Side-chain swaps in a minibinder against a DUF5615 domain-containing protein

The target was a DUF5615 domain-containing protein from Cytophagales.

Target sequence: MKILLDENVPKKLRFRLKSRLGVTEVQTVRDMGWTGRKNGELLGLLTLNGFNLLITIDKSLYKQQNLDNFSVTVVVLNVKTTRYEDIQPIFNQLFDTILSPPPGKVVILTPQ

Starting binder sequence: SAATERRLARQLIARLGRRVVEELGDDESKELYAKTAEKAARQGAGSLAEVIEAALQVIDEAIDEHPGSREVYRILVRFMDLVMKTVRELLAEQ

Predicted structure:
Amino acid sequence: MKILLDENVPKKLRFRLKSRLGVTEVQTVRDMGWTGRKNGELLGLLTLNGFNLLITIDKSLYKQQNLDNFSVTVVVLNVKTTRYEDIQPIFNQLFDTILSPPPGKVVILTPQ
Amino acid sequence: SAATERRLARQLIARLGRRVVEELGDDESKELYAKTAEKAARQGAGSLAEVIEAALQVIDEAIDEHPGSREVYRILVRFMDLVMKTVRELLAEQ
Repeated sequence: MKILLDENVPKKLRFRLKSRLGVTEVQTVRDMGWTGRKNGELLGLLTLNGFNLLITIDKSLYKQQNLDNFSVTVVVLNVKTTRYEDIQPIFNQLFDTILSPPPGKVVILTPQ
Repeated sequence: SAATERRLARQLIARLGRRVVEELGDDESKELYAKTAEKAARQGAGSLAEVIEAALQVIDEAIDEHPGSREVYRILVRFMDLVMKTVRELLAEQ
């Protein structure tokens, strides 16, 4: 599983993702040099580079995208802030999604 | 089994120590290893997952101590990659 993290996702989450056996690579939009790319362009770049999953907090942008032509799963973290402690409550949901990511779908994760 | 899990935990710590010296070599990575091994011992880590958690806690502390440092972040990525490479190799040998 290759995962791309959007620009505003905390650094500590990268290491939690890298600790999962099924995850072989975690990169950020900045690491790839894709800062400031439009969402449609980003999805294309992500597909061409073999990424399976995009993790973002921007639910409004990806709700409007037609992903049927992409095999990528877009995971939206529906959290109050980008702080790591606000993301920690959804780790189990996130890790379950990573085990079986629905291709070409947007998955919205909300704290219980 | 619990005995198998404890053996794998010990093997991870021992092998990681050698590989940090041989493949990374820098003082910062050696310090990350030393802190990880110390934390794992203090917590009584008896599984691969528990040793990995000790490494993650050391990484969390390093991020908190050096916020925004790209050099530290790059060192942490290389260290964690070596941890997980070592874990995968140990599991493949079973």

Every structure and every effect on binding described here came from a prediction model, not from a laboratory test.

1. The first trial made the swap V77F in helix 4 of the starting binder, where Val77 rested against the target's Phe15. Predicted binding deteriorated, and the starting design remained the running best. The new ring reached the target's Arg14 and Lys18 as well as Phe15, so touching more residues was no guarantee of a better fit. A rigid aromatic side chain was probably too bulky for this space.

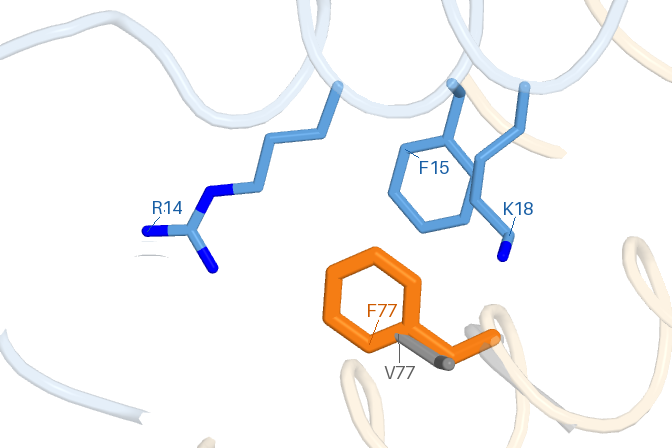
The V77F swap, with the old side chain in gray, the new one in orange, and target residues Arg14, Phe15 and Lys18 in blue. Each close-up shows one of several predicted models, with close polar atoms joined by dashes; the text goes by what most predictions agree on, which may be fewer bonds.

2. I52A shortened a residue in the binder's helix 3 that only grazed the target's Ser19. The model rated the binder less potent than the running best, and the swap was dropped. Ala52 had no lasting contact with the target, and the binder's Met80 lost touch with the target's Lys18. The larger side chain may have helped to position its neighbours, despite contributing little contact itself.

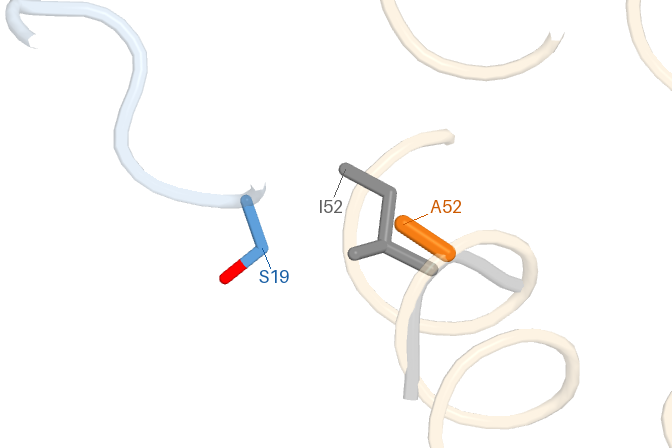
The I52A swap beside target residue Ser19.

3. I59V removed one carbon from the binder's Ile59, which lay against the target's Phe15 from helix 3. Introducing it was predicted to lower binding, so isoleucine stayed. Valine still met Phe15, but the binder's Met80 came away from the target's Lys18 and Ser19. The full length of isoleucine seemed to support the packing across both binder helices.

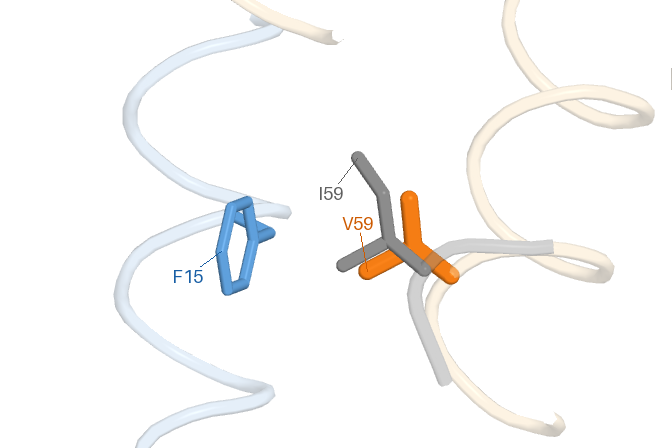
The I59V swap beside target residue Phe15.

4. R70K exchanged one positive side chain for another in the binder's helix 4, where Arg70 had no consistent contact with the target. After the swap, the binder showed about the same computed affinity as the running best, which was retained. Lys70 sat near the target's Arg30, also positive. Keeping the same charge at the edge of the interface probably changed little.

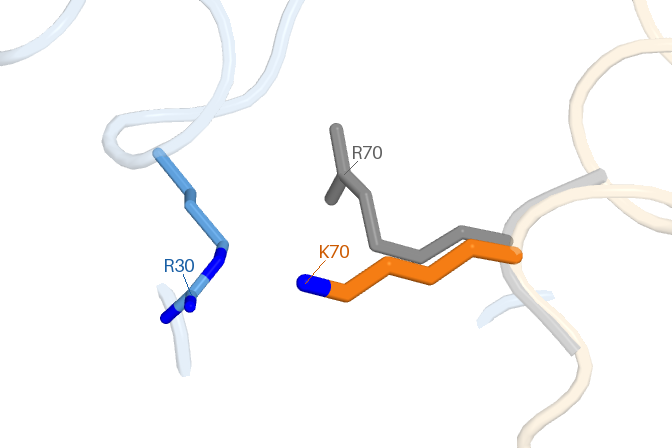
The R70K swap beside target residue Arg30.

5. I59T put a small polar residue in place of the binder's Ile59, a packing partner of the target's Phe15. In this variant, the modelled association was weaker than in the running best, and it was set aside. Thr59 only brushed Phe15, and the binder's Met80 again lost contact with the target's Lys18 and Ser19. Together with the valine result, this suggested that position 59 needed enough hydrophobic bulk to fill the space beside the ring.

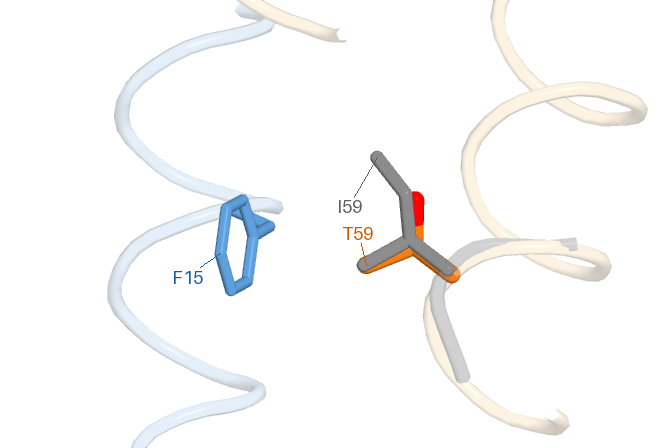
The I59T swap beside target residue Phe15.

6. D60N altered the binder's Asp60 in helix 3, which lay against the target's Lys12 and formed a salt bridge with its Arg16. Predicted binding deteriorated sharply versus the running best, so aspartate stayed. The model could not place the variant on the target with confidence, leaving no new contacts to interpret. Asparagine has nearly the shape of aspartate but no charge, which pointed to the lost charge pairing as the cause.

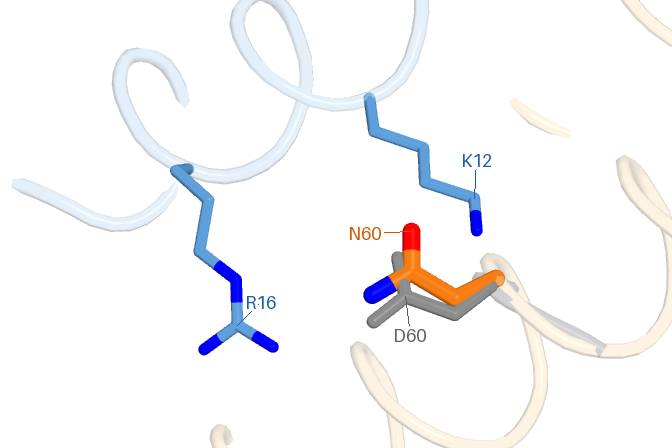
The D60N variant laid onto the earlier design's pose, with target residues Lys12 and Arg16.

7. E38R reversed a charge in the binder's helix 2, where Glu38 made no sustained contact with the target. The swap rendered the binder more potent in the prediction, and this variant became the running best. Arg38 made no sustained contact either, so the contacts did not explain the gain. An effect on the binder's own fold or overall charge was possible but untested.

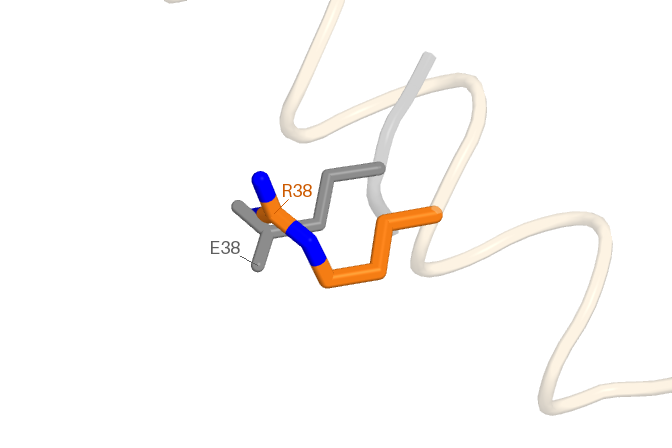
The E38R swap, with no target residue close enough to be drawn.

8. L56Y placed an aromatic ring in the binder's helix 3, where Leu56 nestled among the target's Phe15, Arg16 and Ser19. Introducing it lowered predicted binding greatly, and it was not kept. No reliable arrangement of the complex emerged. With target residues already close around the leucine, tyrosine probably had too little room.

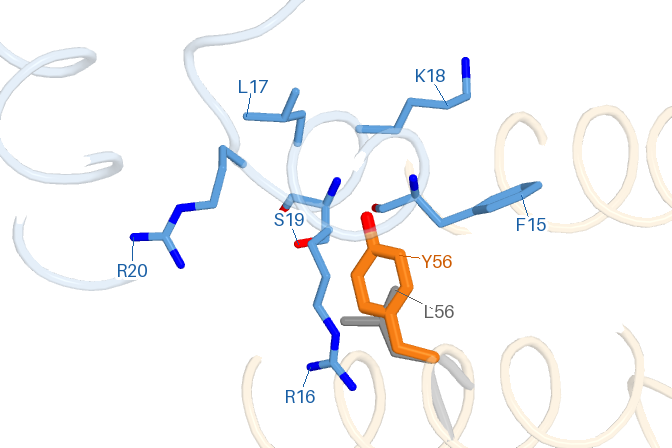
The L56Y variant laid onto the earlier design's pose, with target residues Phe15 through Arg20.

9. L56Q gave the same binder position a polar amide in place of the leucine that touched the target's Phe15, Arg16 and Ser19. The binder then showed a large loss in computed affinity relative to the running best, and leucine stayed. Gln56 still lay against Phe15 and Arg16 but no longer against Ser19. Burying a polar group is costly, and the two swaps here implied that both the size and the hydrophobic character of leucine mattered.

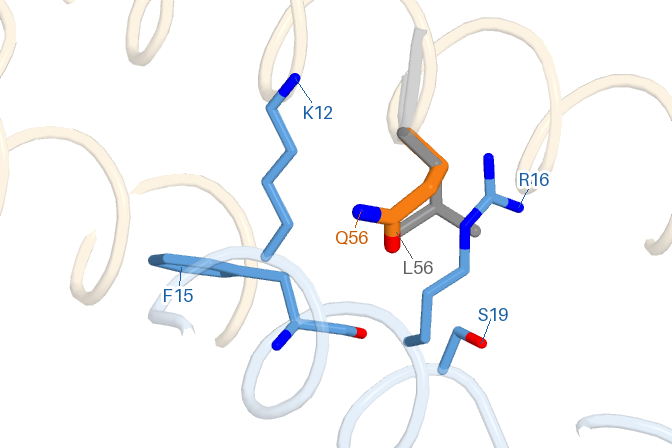
The L56Q swap among target residues Lys12, Phe15, Arg16 and Ser19.

10. I52T replaced the binder's Ile52, which lightly touched the target's Ser19. This variant's predicted hold on the target was about as strong as that of the running best, and it was not adopted. Thr52 kept the light touch on Ser19, while the binder's Arg70 came near the like-charged Arg30 of the target. Threonine branches close to the backbone, as isoleucine does, and may have preserved support that alanine could not give.

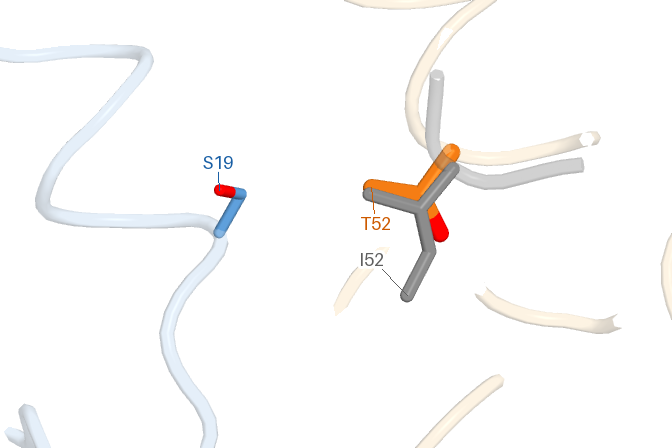
The I52T swap beside target residue Ser19.

11. D81Q put a neutral amide in the binder's helix 4, where Asp81 formed a salt bridge with the target's Lys18. Modelled binding deteriorated severely versus the running best, and the swap was discarded. The prediction offered no trustworthy placement of the binder. Loss of the negative charge was the likeliest reason, although glutamine's extra length could also have contributed.

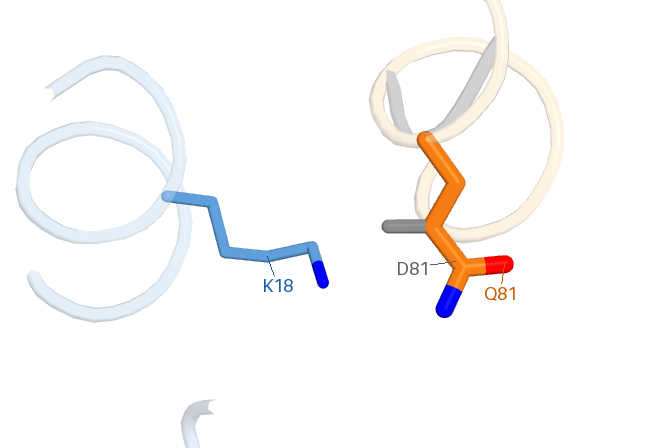
The D81Q variant laid onto the earlier design's pose, with target residue Lys18.

12. R88M changed the binder's Arg88 in helix 4, which donated a hydrogen bond to the backbone of the target's Val23. The model rated the binder about as potent as the running best, which stayed in place. Met88 just skimmed the target's Leu21, and the binder's Met84 gained contact with the target's Lys18. Either the hydrogen bond was worth little, or the new packing made up for it.

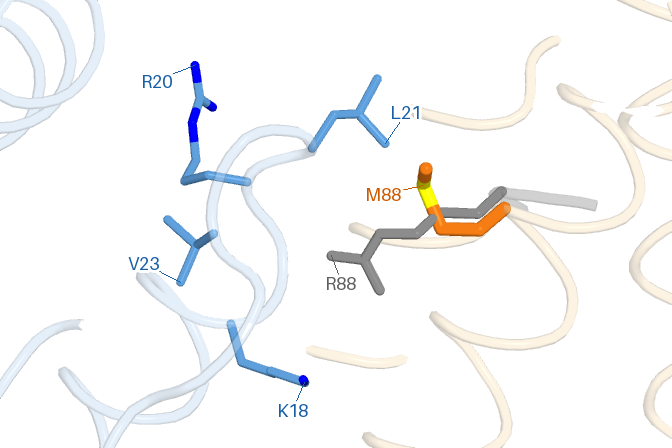
The R88M swap near target residues Lys18, Arg20, Leu21 and Val23.

13. M84N put a shorter, polar residue in the binder's helix 4, where Met84 leaned on the target's Ser19. Introducing it was expected to lower binding relative to the running best, so methionine stayed. Asn84 touched Ser19 and formed a hydrogen bond with it, but the binder's Leu56 and Met80 both lost their packing against that serine. The added hydrogen bond apparently did not repay the loss of nonpolar contact around it.

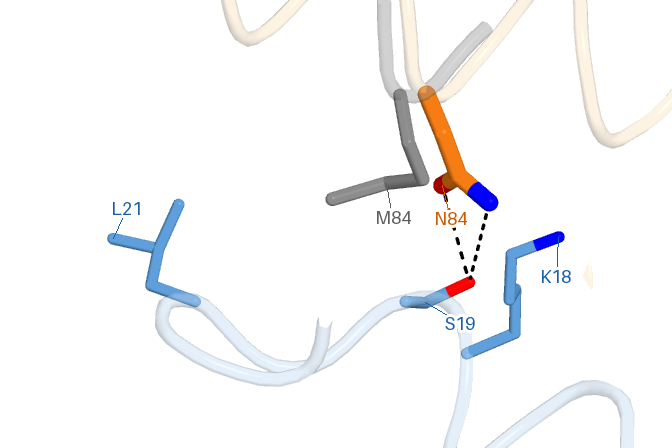
The M84N swap near target residues Lys18, Ser19 and Leu21.

14. D60L substituted a hydrophobic side chain for the binder's Asp60, the neighbour of the target's Lys12 and salt-bridge partner of its Arg16. After the swap, predicted affinity fell far below that of the running best, and the variant was dropped. As with asparagine, the model found no dependable way to seat the binder. Neither a polar nor a nonpolar neutral residue had served, which strengthened the case for a negative charge here.

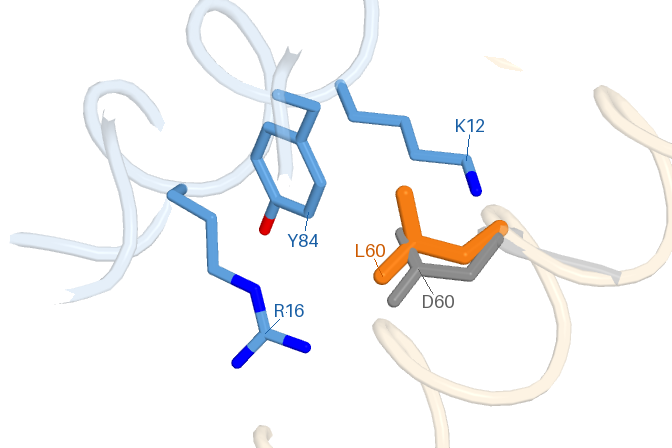
The D60L variant laid onto the earlier design's pose, with target residues Lys12, Arg16 and Tyr84.

15. V77I added one carbon to the binder's Val77, which sat against the target's Phe15. In this variant, the computed association was stronger than in the running best, and it took over that role, carrying E38R with it. Ile77 kept the contact with Phe15 and extended to the target's Arg14. Phenylalanine had also reached Arg14, so the gain probably came from filling the space with a modest aliphatic extension that avoided crowding.

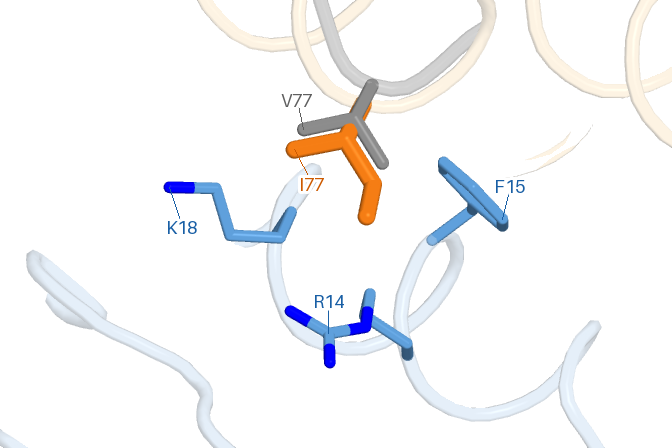
The V77I swap beside target residues Arg14, Phe15 and Lys18.

16. A41G removed the methyl group of Ala41 in the binder's helix 2, a residue with no regular target contact. Predicted binding held roughly steady versus the running best, and the swap was not carried forward. Gly41 likewise stayed clear of the target. Glycine tends to loosen helices, but any such cost did not show in this comparison.

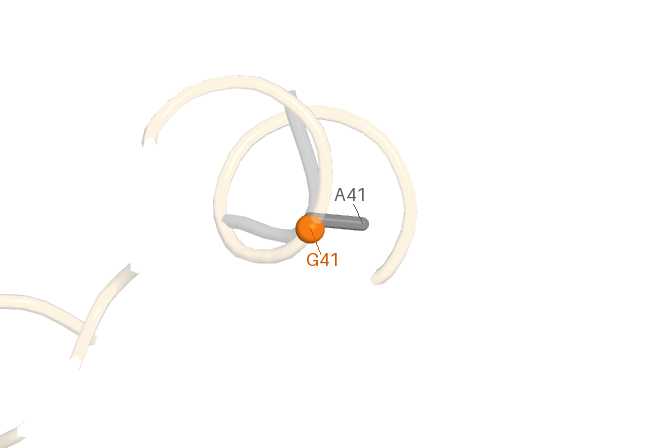
The A41G swap, with no target residue close enough to be drawn.

17. L76F brought an aromatic ring to the binder's helix 4, where Leu76 pressed against the target's Phe15. The swap rendered the binder less potent than the running best in the model, so leucine stayed. Phe76 still met Phe15 and gained no other partner, so the contacts alone did not account for the loss. The broader, flatter side chain may have fitted less well among its neighbours.

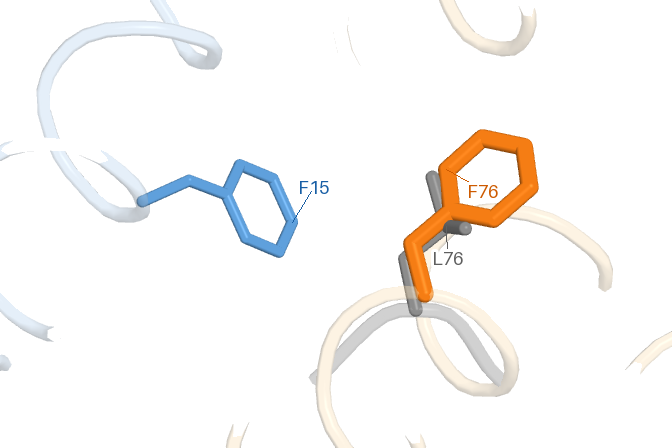
The L76F swap beside target residue Phe15.

The best design overall carried E38R and V77I. It was predicted to bind better than the starting design, and its interface was modelled with confidence.

Final binder sequence: SAATERRLARQLIARLGRRVVEELGDDESKELYAKTARKAARQGAGSLAEVIEAALQVIDEAIDEHPGSREVYRILIRFMDLVMKTVRELLAEQ

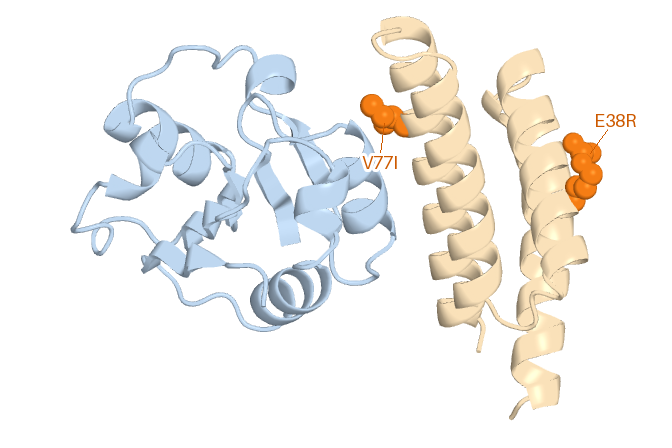
The whole final complex, with the target in pale blue, the binder in pale orange, and the side chains changed by E38R and V77I as orange spheres.

The predictions favored a binder whose helices 3 and 4 closed snugly around the target's Phe15, using Leu56, Ile59, Ile63, Tyr73, Leu76, Ile77 and Met80. Where this cluster was probed, aliphatic side chains of closely matched size did best: leucine at 56 and 76, and isoleucine at 59 and 77. Beside it, the binder's Leu56, Met80 and Met84 covered the target's Ser19, and methionine at 84 was preferred to a hydrogen-bonding asparagine.

Around that hydrophobic centre, the predictions favored acidic residues facing the target's positive charges, notably the binder's Asp60 opposite Arg16 and its Asp81 opposite Lys18. The binder's Glu53 and Asp64 also formed salt bridges, with the target's Arg16 and Lys12 respectively, while its Tyr73 hydrogen-bonded to the target's Arg14 and its Leu91 touched the target's Leu21. Those four positions were never varied, so their worth remained untested.

Binder positions outside the centre were more forgiving, accepting glycine at 41, threonine at 52, lysine at 70 and methionine at 88, and arginine at 38 was favored without any lasting target contact. The changes to avoid, according to the predictions, were neutral residues at 60 or 81, aromatic rings at 56, 76 or 77, polar amides at 56 or 84, a shorter side chain at 59, and trimming 52 to alanine.